The surface this binder covers is mostly greasy, with charge around its edges. On the target's helices, Leu61, Leu77, Val78, Ala81, Ile82 and Tyr85 offer hydrophobic contacts. Tyr42, Pro43 and the loop residues Phe45 and Gln46 extend the patch, while Asp73, Glu74, Asp84 and Glu102 add negative charge. The target is MraZ, a bacterial transcriptional regulator, here from Magnetospira sp.

Target sequence: MGDMAPLIGRHTNKIDAKGRVSVPKPFRASFTDQDFPGIYVYPRFQEPALEACGSDYMVRLSESLEDPAALTDEQRLVAAAILDYVHPLAFDPEGRVALPQELLDHAQLSKNAVFVGKGERFHIWQPEAYDAHRQATFENAAKHNVTMALGRLGKPGGGA

The binder is a 64-residue minibinder made of three helices. Helices 1 and 3 supply most of its contacts, and Ile40 on helix 2 reaches the Phe45 loop. Each round makes a pair of swaps in the working design, meaning the best version so far. Structures and binding verdicts alike come from computation; nothing here has been measured.

Starting binder sequence: MTEADKKLIDRMIKIFFKVMGGDDDEEFKKELYDEIEETIENGGSFFDVLRVFIRMVEKYKRRR

Backbone model:
Amino acid sequence: MGDMAPLIGRHTNKIDAKGRVSVPKPFRASFTDQDFPGIYVYPRFQEPALEACGSDYMVRLSESLEDPAALTDEQRLVAAAILDYVHPLAFDPEGRVALPQELLDHAQLSKNAVFVGKGERFHIWQPEAYDAHRQATFENAAKHNVTMALGRLGKPGGGA
Amino acid sequence: MTEADKKLIDRMIKIFFKVMGGDDDEEFKKELYDEIEETIENGGSFFDVLRVFIRMVEKYKRRR
Repeated sequence: MGDMAPLIGRHTNKIDAKGRVSVPKPFRASFTDQDFPGIYVYPRFQEPALEACGSDYMVRLSESLEDPAALTDEQRLVAAAILDYVHPLAFDPEGRVALPQELLDHAQLSKNAVFVGKGERFHIWQPEAYDAHRQATFENAAKHNVTMALGRLGKPGGGA
Repeated sequence: MTEADKKLIDRMIKIFFKVMGGDDDEEFKKELYDEIEETIENGGSFFDVLRVFIRMVEKYKRRR
């Protein structure tokens, strides 16, 4: 039985002229026991970024939406939406995937991609967009920490 | 919402009616758009939008 290590860390790799990019080796290792040696990639909402995962994660999500008793209009719709929205991208022998143009456009990817681990999935960002996202998150967290510090004075040990 | 989000929503609505038929119900189309938009604005993922689809299938069938 395969053992899936969580996807952790940040890696930057070059995108070639054909839109191919090497998936970081630590991330690739999590997908070695799949029927399909590759990743499933799709756009994220509200961010110029992509999300990627393996077969097991995708199957679990699909199964959480299905009625196992019968094929229904709901199941047909879910299947059609997944087939349209999700891009199965196979690894080449060097561990690269070819990002379709619509994914490159969505994430504004050109020369480099930042891969960010998120446990069972990872995100793919254009580097400058990722830096802006990190800066905005840091500034929001800094404002939150000031608020929490004031709250901590009146409520020590408060939970999340 | 971003312009990229709007394009993805439009694409999802097209898929809905491709499967269900009857894309001339503009009132329902707007309702579907609004439900998807609210889901995204509340931080929902693609899979949350699929849950909207499932809910809206039954509603759509009852209108017909």

The first round pairs Ser45 to Asp with Tyr60 to Leu. Ser45, in the loop before helix 3, only grazes the target's Phe45; Tyr60, late in helix 3, has no lasting contact. With both swaps in place, the binder is predicted to outbind the working design, so both are carried forward. Asp45 still just grazes Phe45, and Leu60 touches nothing steadily. Elsewhere, the binder's Lys61 gains a salt bridge with the target's Glu74. That may help, but the contacts don't show which swap matters.

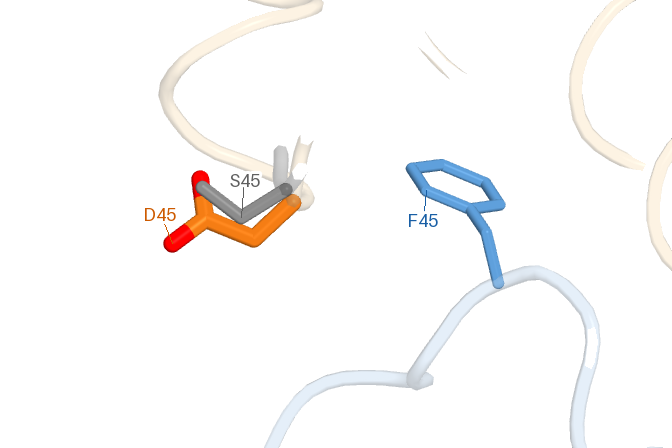
Ser45 to Asp beside the target's Phe45, with the old side chain in gray, the new one in orange and the target residue in blue. The close-ups each come from a single predicted structure, whose polar contacts are dashed; only those that persist from model to model count as bonds in the text.

Next come Phe47 to Tyr and Ile54 to Gln, both on helix 3. Phe47 sits against the target's Tyr42, Met58 and Leu61. Ile54 contacts Leu65, Gln75 and Ala79, and its backbone hydrogen-bonds to Gln75. For binding to the target, the pair is predicted to be severely harmful, and the working design stays. The model no longer places the binder with confidence, so there are no new contacts to read. Both swaps add polarity to greasy positions, a plausible cause, though the blame can't be divided.

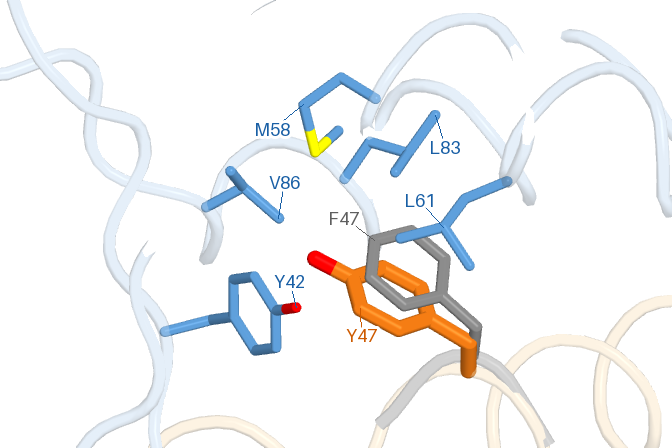
Phe47 to Tyr, laid onto the earlier design's pose, near the target's Tyr42, Met58, Leu61, Leu83 and Val86.

This round trims two side chains: Ile9 to Val on helix 1 and Ile40 to Val on helix 2. Ile9 touches the target's Phe45; Ile40 touches Phe45 and Gln46. Binding-wise, the variant is predicted to be about unchanged, and the swaps are not kept. Val9 still meets Phe45, and Val40 still covers Phe45 and Gln46, with its backbone hydrogen-bonded to Gln46. Valine is a little smaller but equally greasy, which probably explains the tie.

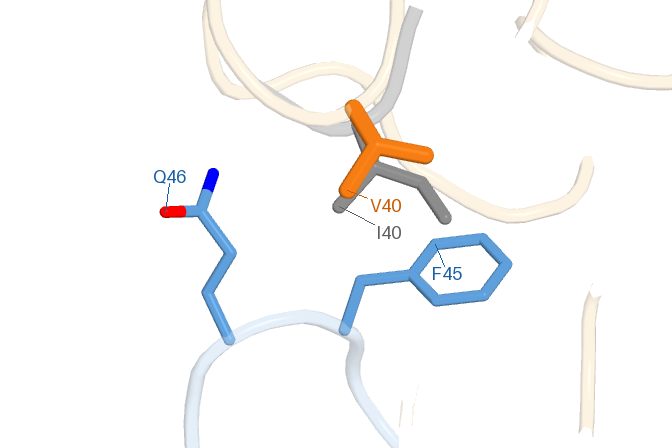
Ile40 to Val, facing the target's Phe45 and Gln46.

Now Leu8 becomes Tyr and Arg51 becomes Leu. Leu8, on helix 1, nestles against the target's Pro43 and Tyr85. Arg51, on helix 3, hydrogen-bonds to Ser64 and lies against Leu65. Modeling suggests that, upon these swaps, the binder loses a great deal of affinity for the target; the working design stands. No trustworthy placement remains. Tyrosine is bulkier and more polar than leucine, and Leu51 cannot replace arginine's hydrogen bond. Either change could contribute.

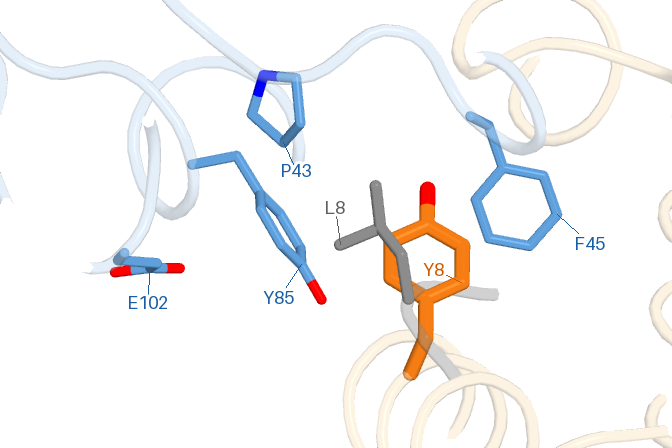
Leu8 to Tyr, with the target's Pro43, Phe45, Tyr85 and Glu102.

The next pair is Met12 to Gln on helix 1 and Phe47 to Met on helix 3. Met12 rests on the target's Ile82 and Tyr85, while Phe47 again covers Tyr42, Met58 and Leu61. With both in place, the binder is predicted to fall far short of the working design, which is retained. The model again gives no dependable pose. Gln12 brings polarity to a greasy contact and Met47 removes an aromatic ring; either could hurt.

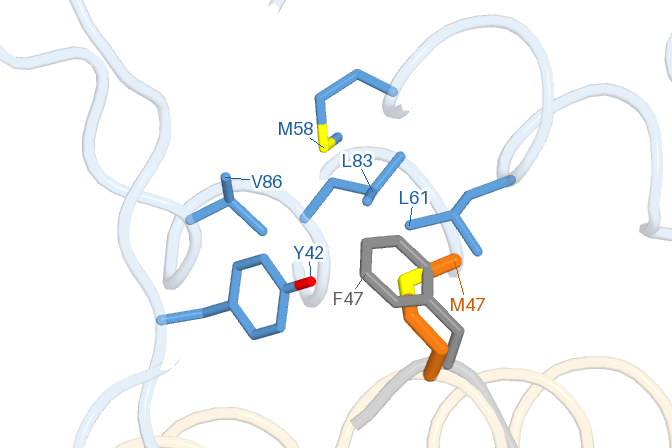
Phe47 to Met, laid onto the earlier design's pose, near the target's Tyr42, Met58, Leu61, Leu83 and Val86.

Here Ile15 becomes Ala and Glu58 becomes Asp. Ile15, on helix 1, presses on the target's Ala81; Glu58, on helix 3, has no steady partner. For binding to the target, the pair is predicted to be strongly beneficial, and both swaps join the working design. Ala15 now only brushes Ala81, Asp58 lightly meets Gln75, and the binder's Arg11 gives up a salt bridge with Glu102. The contact list alone would not forecast this gain. Perhaps the smaller Ala15 relieves crowding, but neither swap is tested alone.

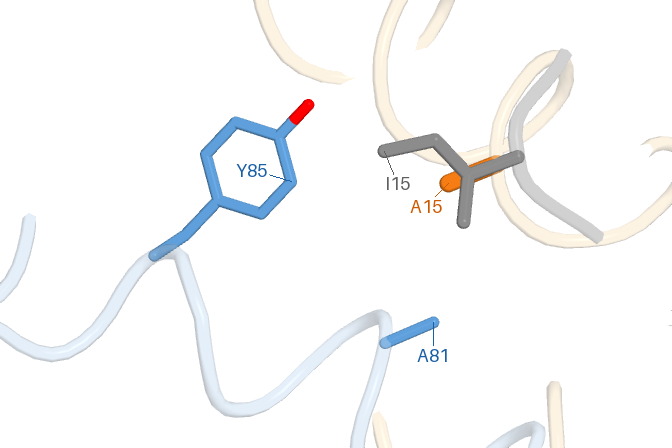
Ile15 to Ala, near the target's Ala81 and Tyr85.

Helix 1 takes both changes this time: Asp5 to Glu and Arg11 to Tyr. Asp5 touches the target's Phe45, and its side chain hydrogen-bonds to the backbone of Gln46. Arg11 lies along Tyr85. Binding-wise, the variant is predicted to be badly impaired, so neither swap is kept. Glu5 and Tyr11 retain those contacts, but the binder's Thr2 loses Gln46 and its Ile9 loses Phe45. Removing Arg11's positive charge near the acidic Asp84 and Glu102 may also cost something.

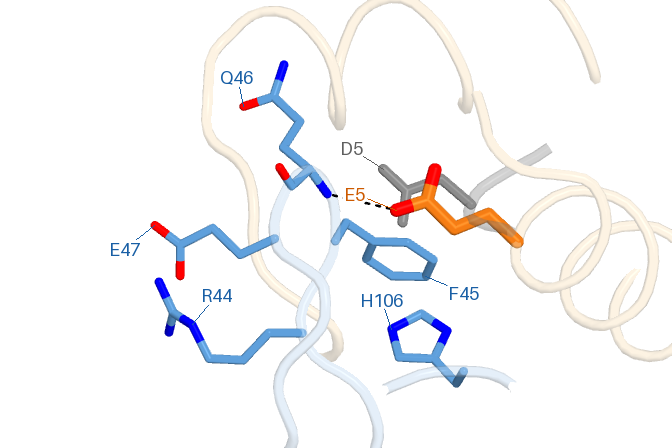
Asp5 to Glu, among the target's Arg44, Phe45, Gln46, Glu47 and His106.

Two helix 2 residues change next: Lys30 to Gln and Glu41 to Asn. Lys30 has no steady contact with the target, and Glu41 only skims Gln46. Modeling suggests that, upon these swaps, the binder roughly retains its affinity for the target; the working design is left as it is. Gln30 remains without a partner and Asn41 still skims Gln46. Both positions appear peripheral, so losing their charges probably matters little.

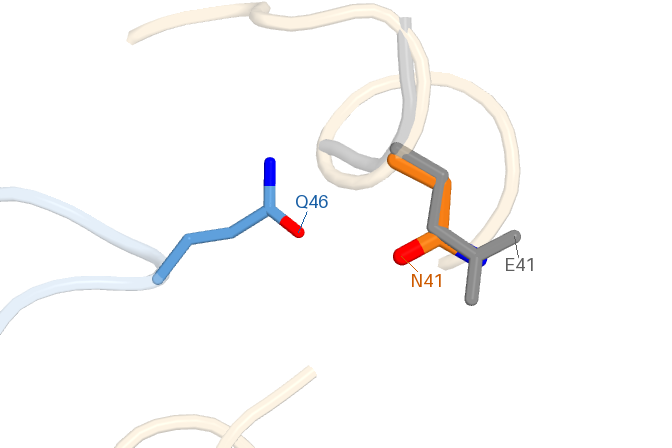
Glu41 to Asn, beside the target's Gln46.

The following round combines Ile9 to Leu with Val57 to Gln. Ile9 touches the target's Phe45 from helix 1; Val57, on helix 3, covers Glu74, Gln75 and Val78. The binder is predicted to underperform the working design, which carries on unchanged. Leu9 loses its steady contact. Gln57 hydrogen-bonds to Glu74 and still meets Val78, but the binder's Val19 loses Val78, and Ile54 loses Ala79 and its backbone bond to Gln75. A polar residue in a greasy patch is one likely cost.

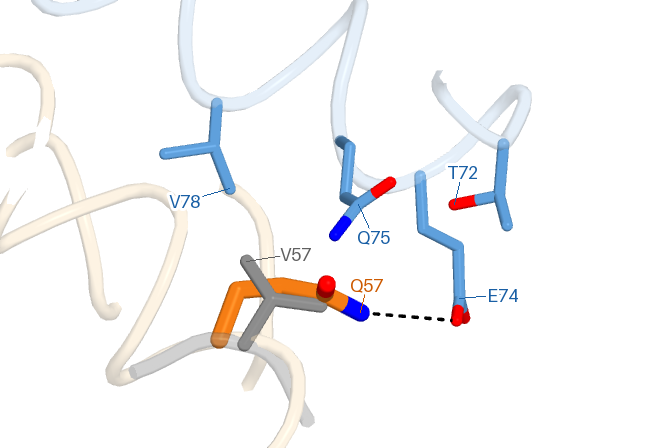
Val57 to Gln, near the target's Thr72, Glu74, Gln75 and Val78.

Asp5 to Glu returns, now with Leu8 to Ile. Asp5 holds Phe45 and the backbone of Gln46 as before, and Leu8 fits against the target's Pro43, Phe45 and Tyr85. For binding to the target, the pair is predicted to be harmful, so both are dropped. Glu5 keeps its contacts, while Ile8 keeps only Pro43. The binder's Arg11 gains a salt bridge with Glu102, but Thr2 loses Gln46. The narrower hydrophobic contact at position 8 is a reasonable suspect.

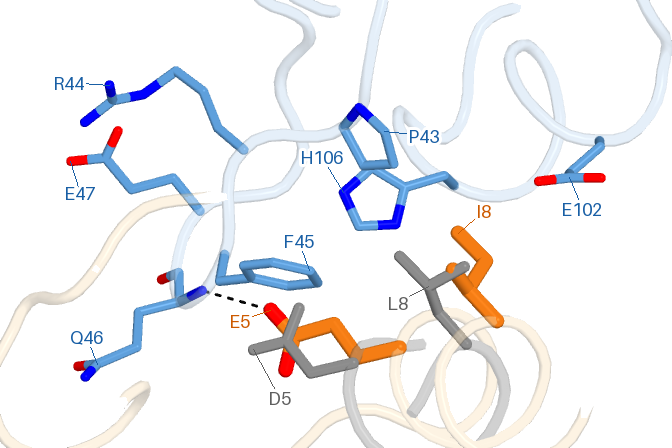
Asp5 to Glu and Leu8 to Ile, with the target's Pro43, Arg44, Phe45, Gln46, Glu47, Glu102 and His106.

On helix 3, Ile54 becomes Lys and Lys61 becomes Asn. Ile54 contacts the target's Gln75 and Ala79 and has a backbone bond to Gln75; Lys61 lies against Glu74 in a salt bridge. Binding-wise, the variant is predicted to be impaired, and the working design remains. Lys54 keeps the backbone bond and its side chain reaches the backbone of Leu65, but the greasy contact goes. Asn61 makes a hydrogen bond to Glu74 without the opposite charge. Both losses could count.

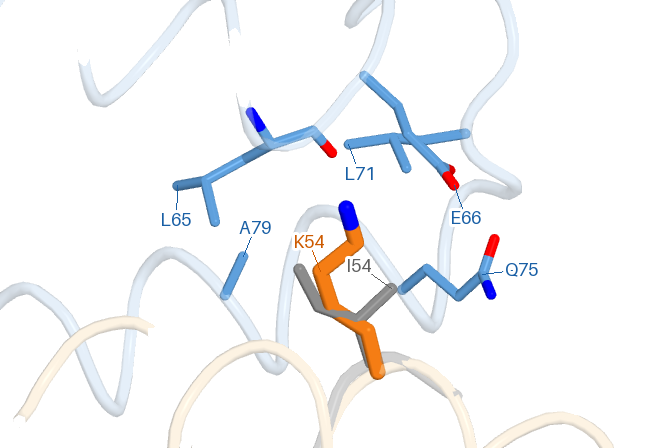
Ile54 to Lys, near the target's Leu65, Glu66, Leu71, Gln75 and Ala79.

Neighbors at the start of helix 3 change together: Phe46 to Met and Phe47 to Tyr. Phe46 spans the target's Tyr42, Pro43, Ile82, Tyr85 and Val86; Phe47 covers Tyr42, Met58 and Leu61. Modeling suggests that, upon these swaps, the binder loses affinity for the target, so neither is adopted. Tyr47 keeps the old contacts, whereas Met46 touches only Tyr42 and Phe45. The loss of aromatic coverage at position 46 may explain much of the drop, though Tyr47 isn't cleared.

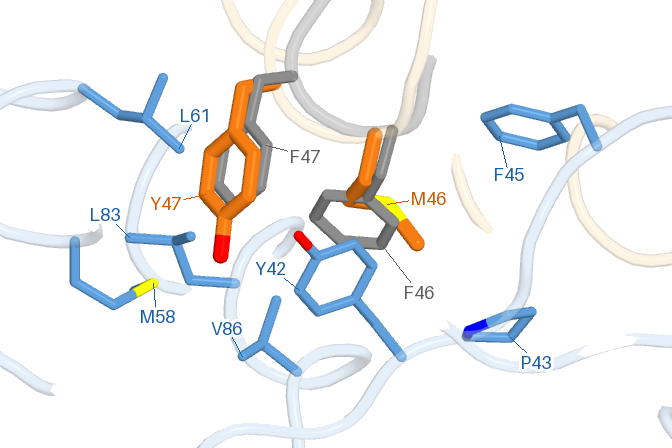
Phe46 to Met and Phe47 to Tyr, with the target's Tyr42, Pro43, Phe45, Met58, Leu61, Leu83 and Val86.

Farther along helix 3, Phe53 becomes Met and Asp58 becomes Leu. Phe53 touches the target's Ile82, and Asp58 lightly meets Gln75. With both in place, the binder is predicted to about match the working design, and they are set aside. Met53 still meets Ile82, and Leu58 rests more firmly on Gln75. Methionine is also hydrophobic, so it seems an adequate stand-in here.

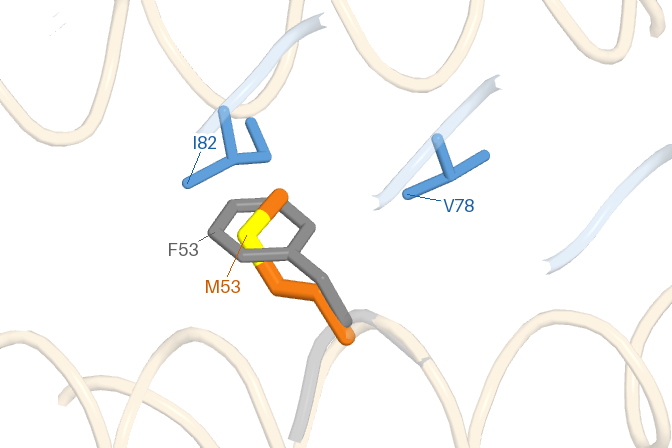
Phe53 to Met, near the target's Val78 and Ile82.

Ile40 to Val reappears, joined by Glu41 to Asp. Ile40 covers the target's Phe45 and Gln46 and has a backbone bond to Gln46, while Glu41 skims Gln46. For binding to the target, the pair is predicted to be more or less inconsequential, and the working design is kept. Every one of those contacts persists. Both swaps preserve the side chain's character, greasy at 40 and acidic at 41, which fits the result.

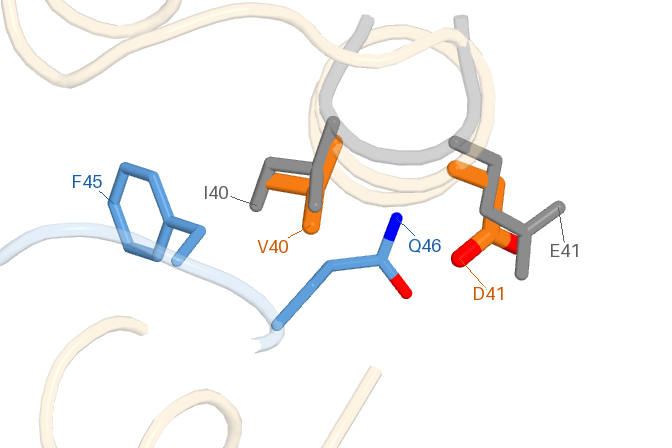
Ile40 to Val and Glu41 to Asp, facing the target's Phe45 and Gln46.

Helix 1 is altered again, with Ala15 to Ile and Phe16 to Leu. Ala15 brushes the target's Ala81, and Phe16 lies on Val78. Binding-wise, the variant is predicted to be severely impaired, so Ala15 and Phe16 stay. The model finds no reliable pose. Restoring bulk at position 15 may cause crowding, in keeping with the earlier gain from alanine, but losing the aromatic ring at 16 could matter too.

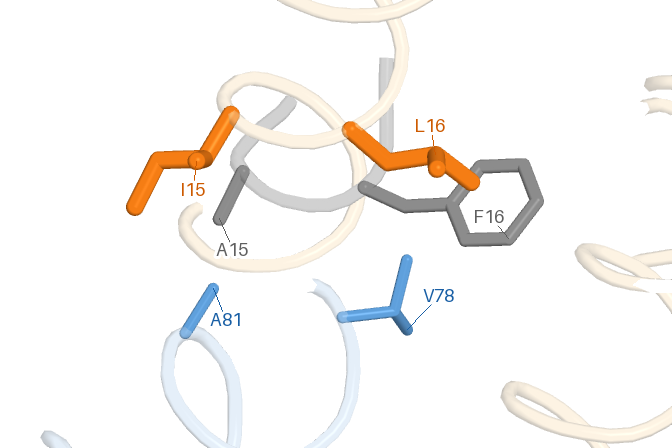
Ala15 to Ile and Phe16 to Leu, laid onto the earlier design's pose, near the target's Val78 and Ala81.

Another round pairs Met1 to Tyr with Ile40 to Leu. Met1 skims the target's Gln46; Ile40 covers Phe45 and Gln46, with its backbone bond to Gln46. Modeling suggests that, upon these swaps, the binder loses affinity for the target, and neither is kept. Tyr1 still skims Gln46. Leu40 keeps Phe45 and the backbone bond but no longer rests on Gln46, while the binder's Met12 and Phe46 gain contact with Phe45. These mixed changes don't clearly explain the drop.

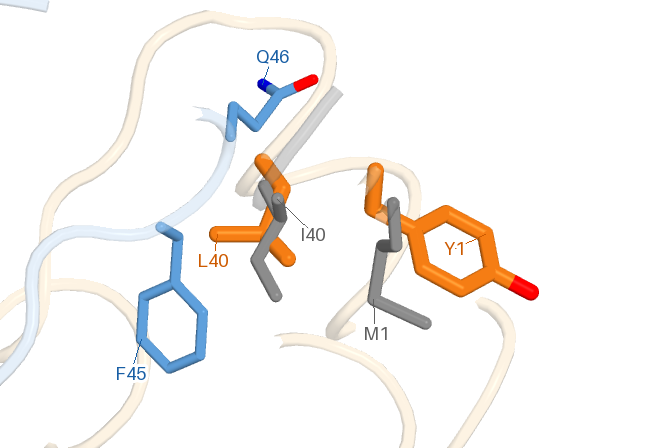
Met1 to Tyr and Ile40 to Leu, near the target's Phe45 and Gln46.

The best design overall is therefore the start plus Ser45 to Asp, Tyr60 to Leu, Ile15 to Ala and Glu58 to Asp. It is predicted to bind far better than the start, with a confidently modelled interface.

Final binder sequence: MTEADKKLIDRMIKAFFKVMGGDDDEEFKKELYDEIEETIENGGDFFDVLRVFIRMVDKLKRRR

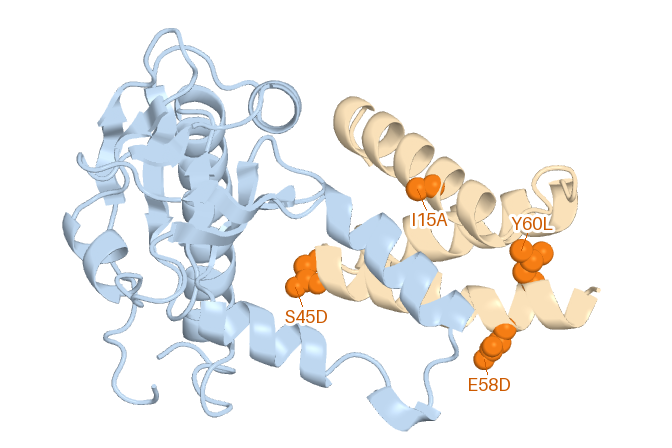
The whole final complex, target in pale blue and binder in pale orange, with the side chains that differ from the start as orange spheres.

What does this target want from a binder? The predictions favor a greasy core from helices 1 and 3. Phe46 and Phe47 cover the area from Tyr42 to Tyr85, and every variant that changes either is predicted to be worse. Leu8 suits Pro43, Phe45 and Tyr85; both tyrosine and isoleucine there come with losses. Met12, Phe16, Ile54 and Val57 also look best left hydrophobic, though each is tested only alongside another swap. Position 15 seems to favor small alanine over isoleucine, with the same caution.

Around that core, charge should complement the target. Lys61 pairs with Glu74, Arg11 sits near acidic residues, and Asp5 holds the backbone of Gln46. Glutamate at 5 keeps that bond, yet appears only in losing pairs, so its own effect is unresolved. Asp45 lies close to the target's Glu51, a like charge that may be worth revisiting.

Some positions look forgiving: valine works at 40, methionine at 53, and 30 and 41 tolerate changes at the rim. The main things to avoid are polar swaps in the greasy core, lost aromatic rings at 46 and 47, and added bulk at 15.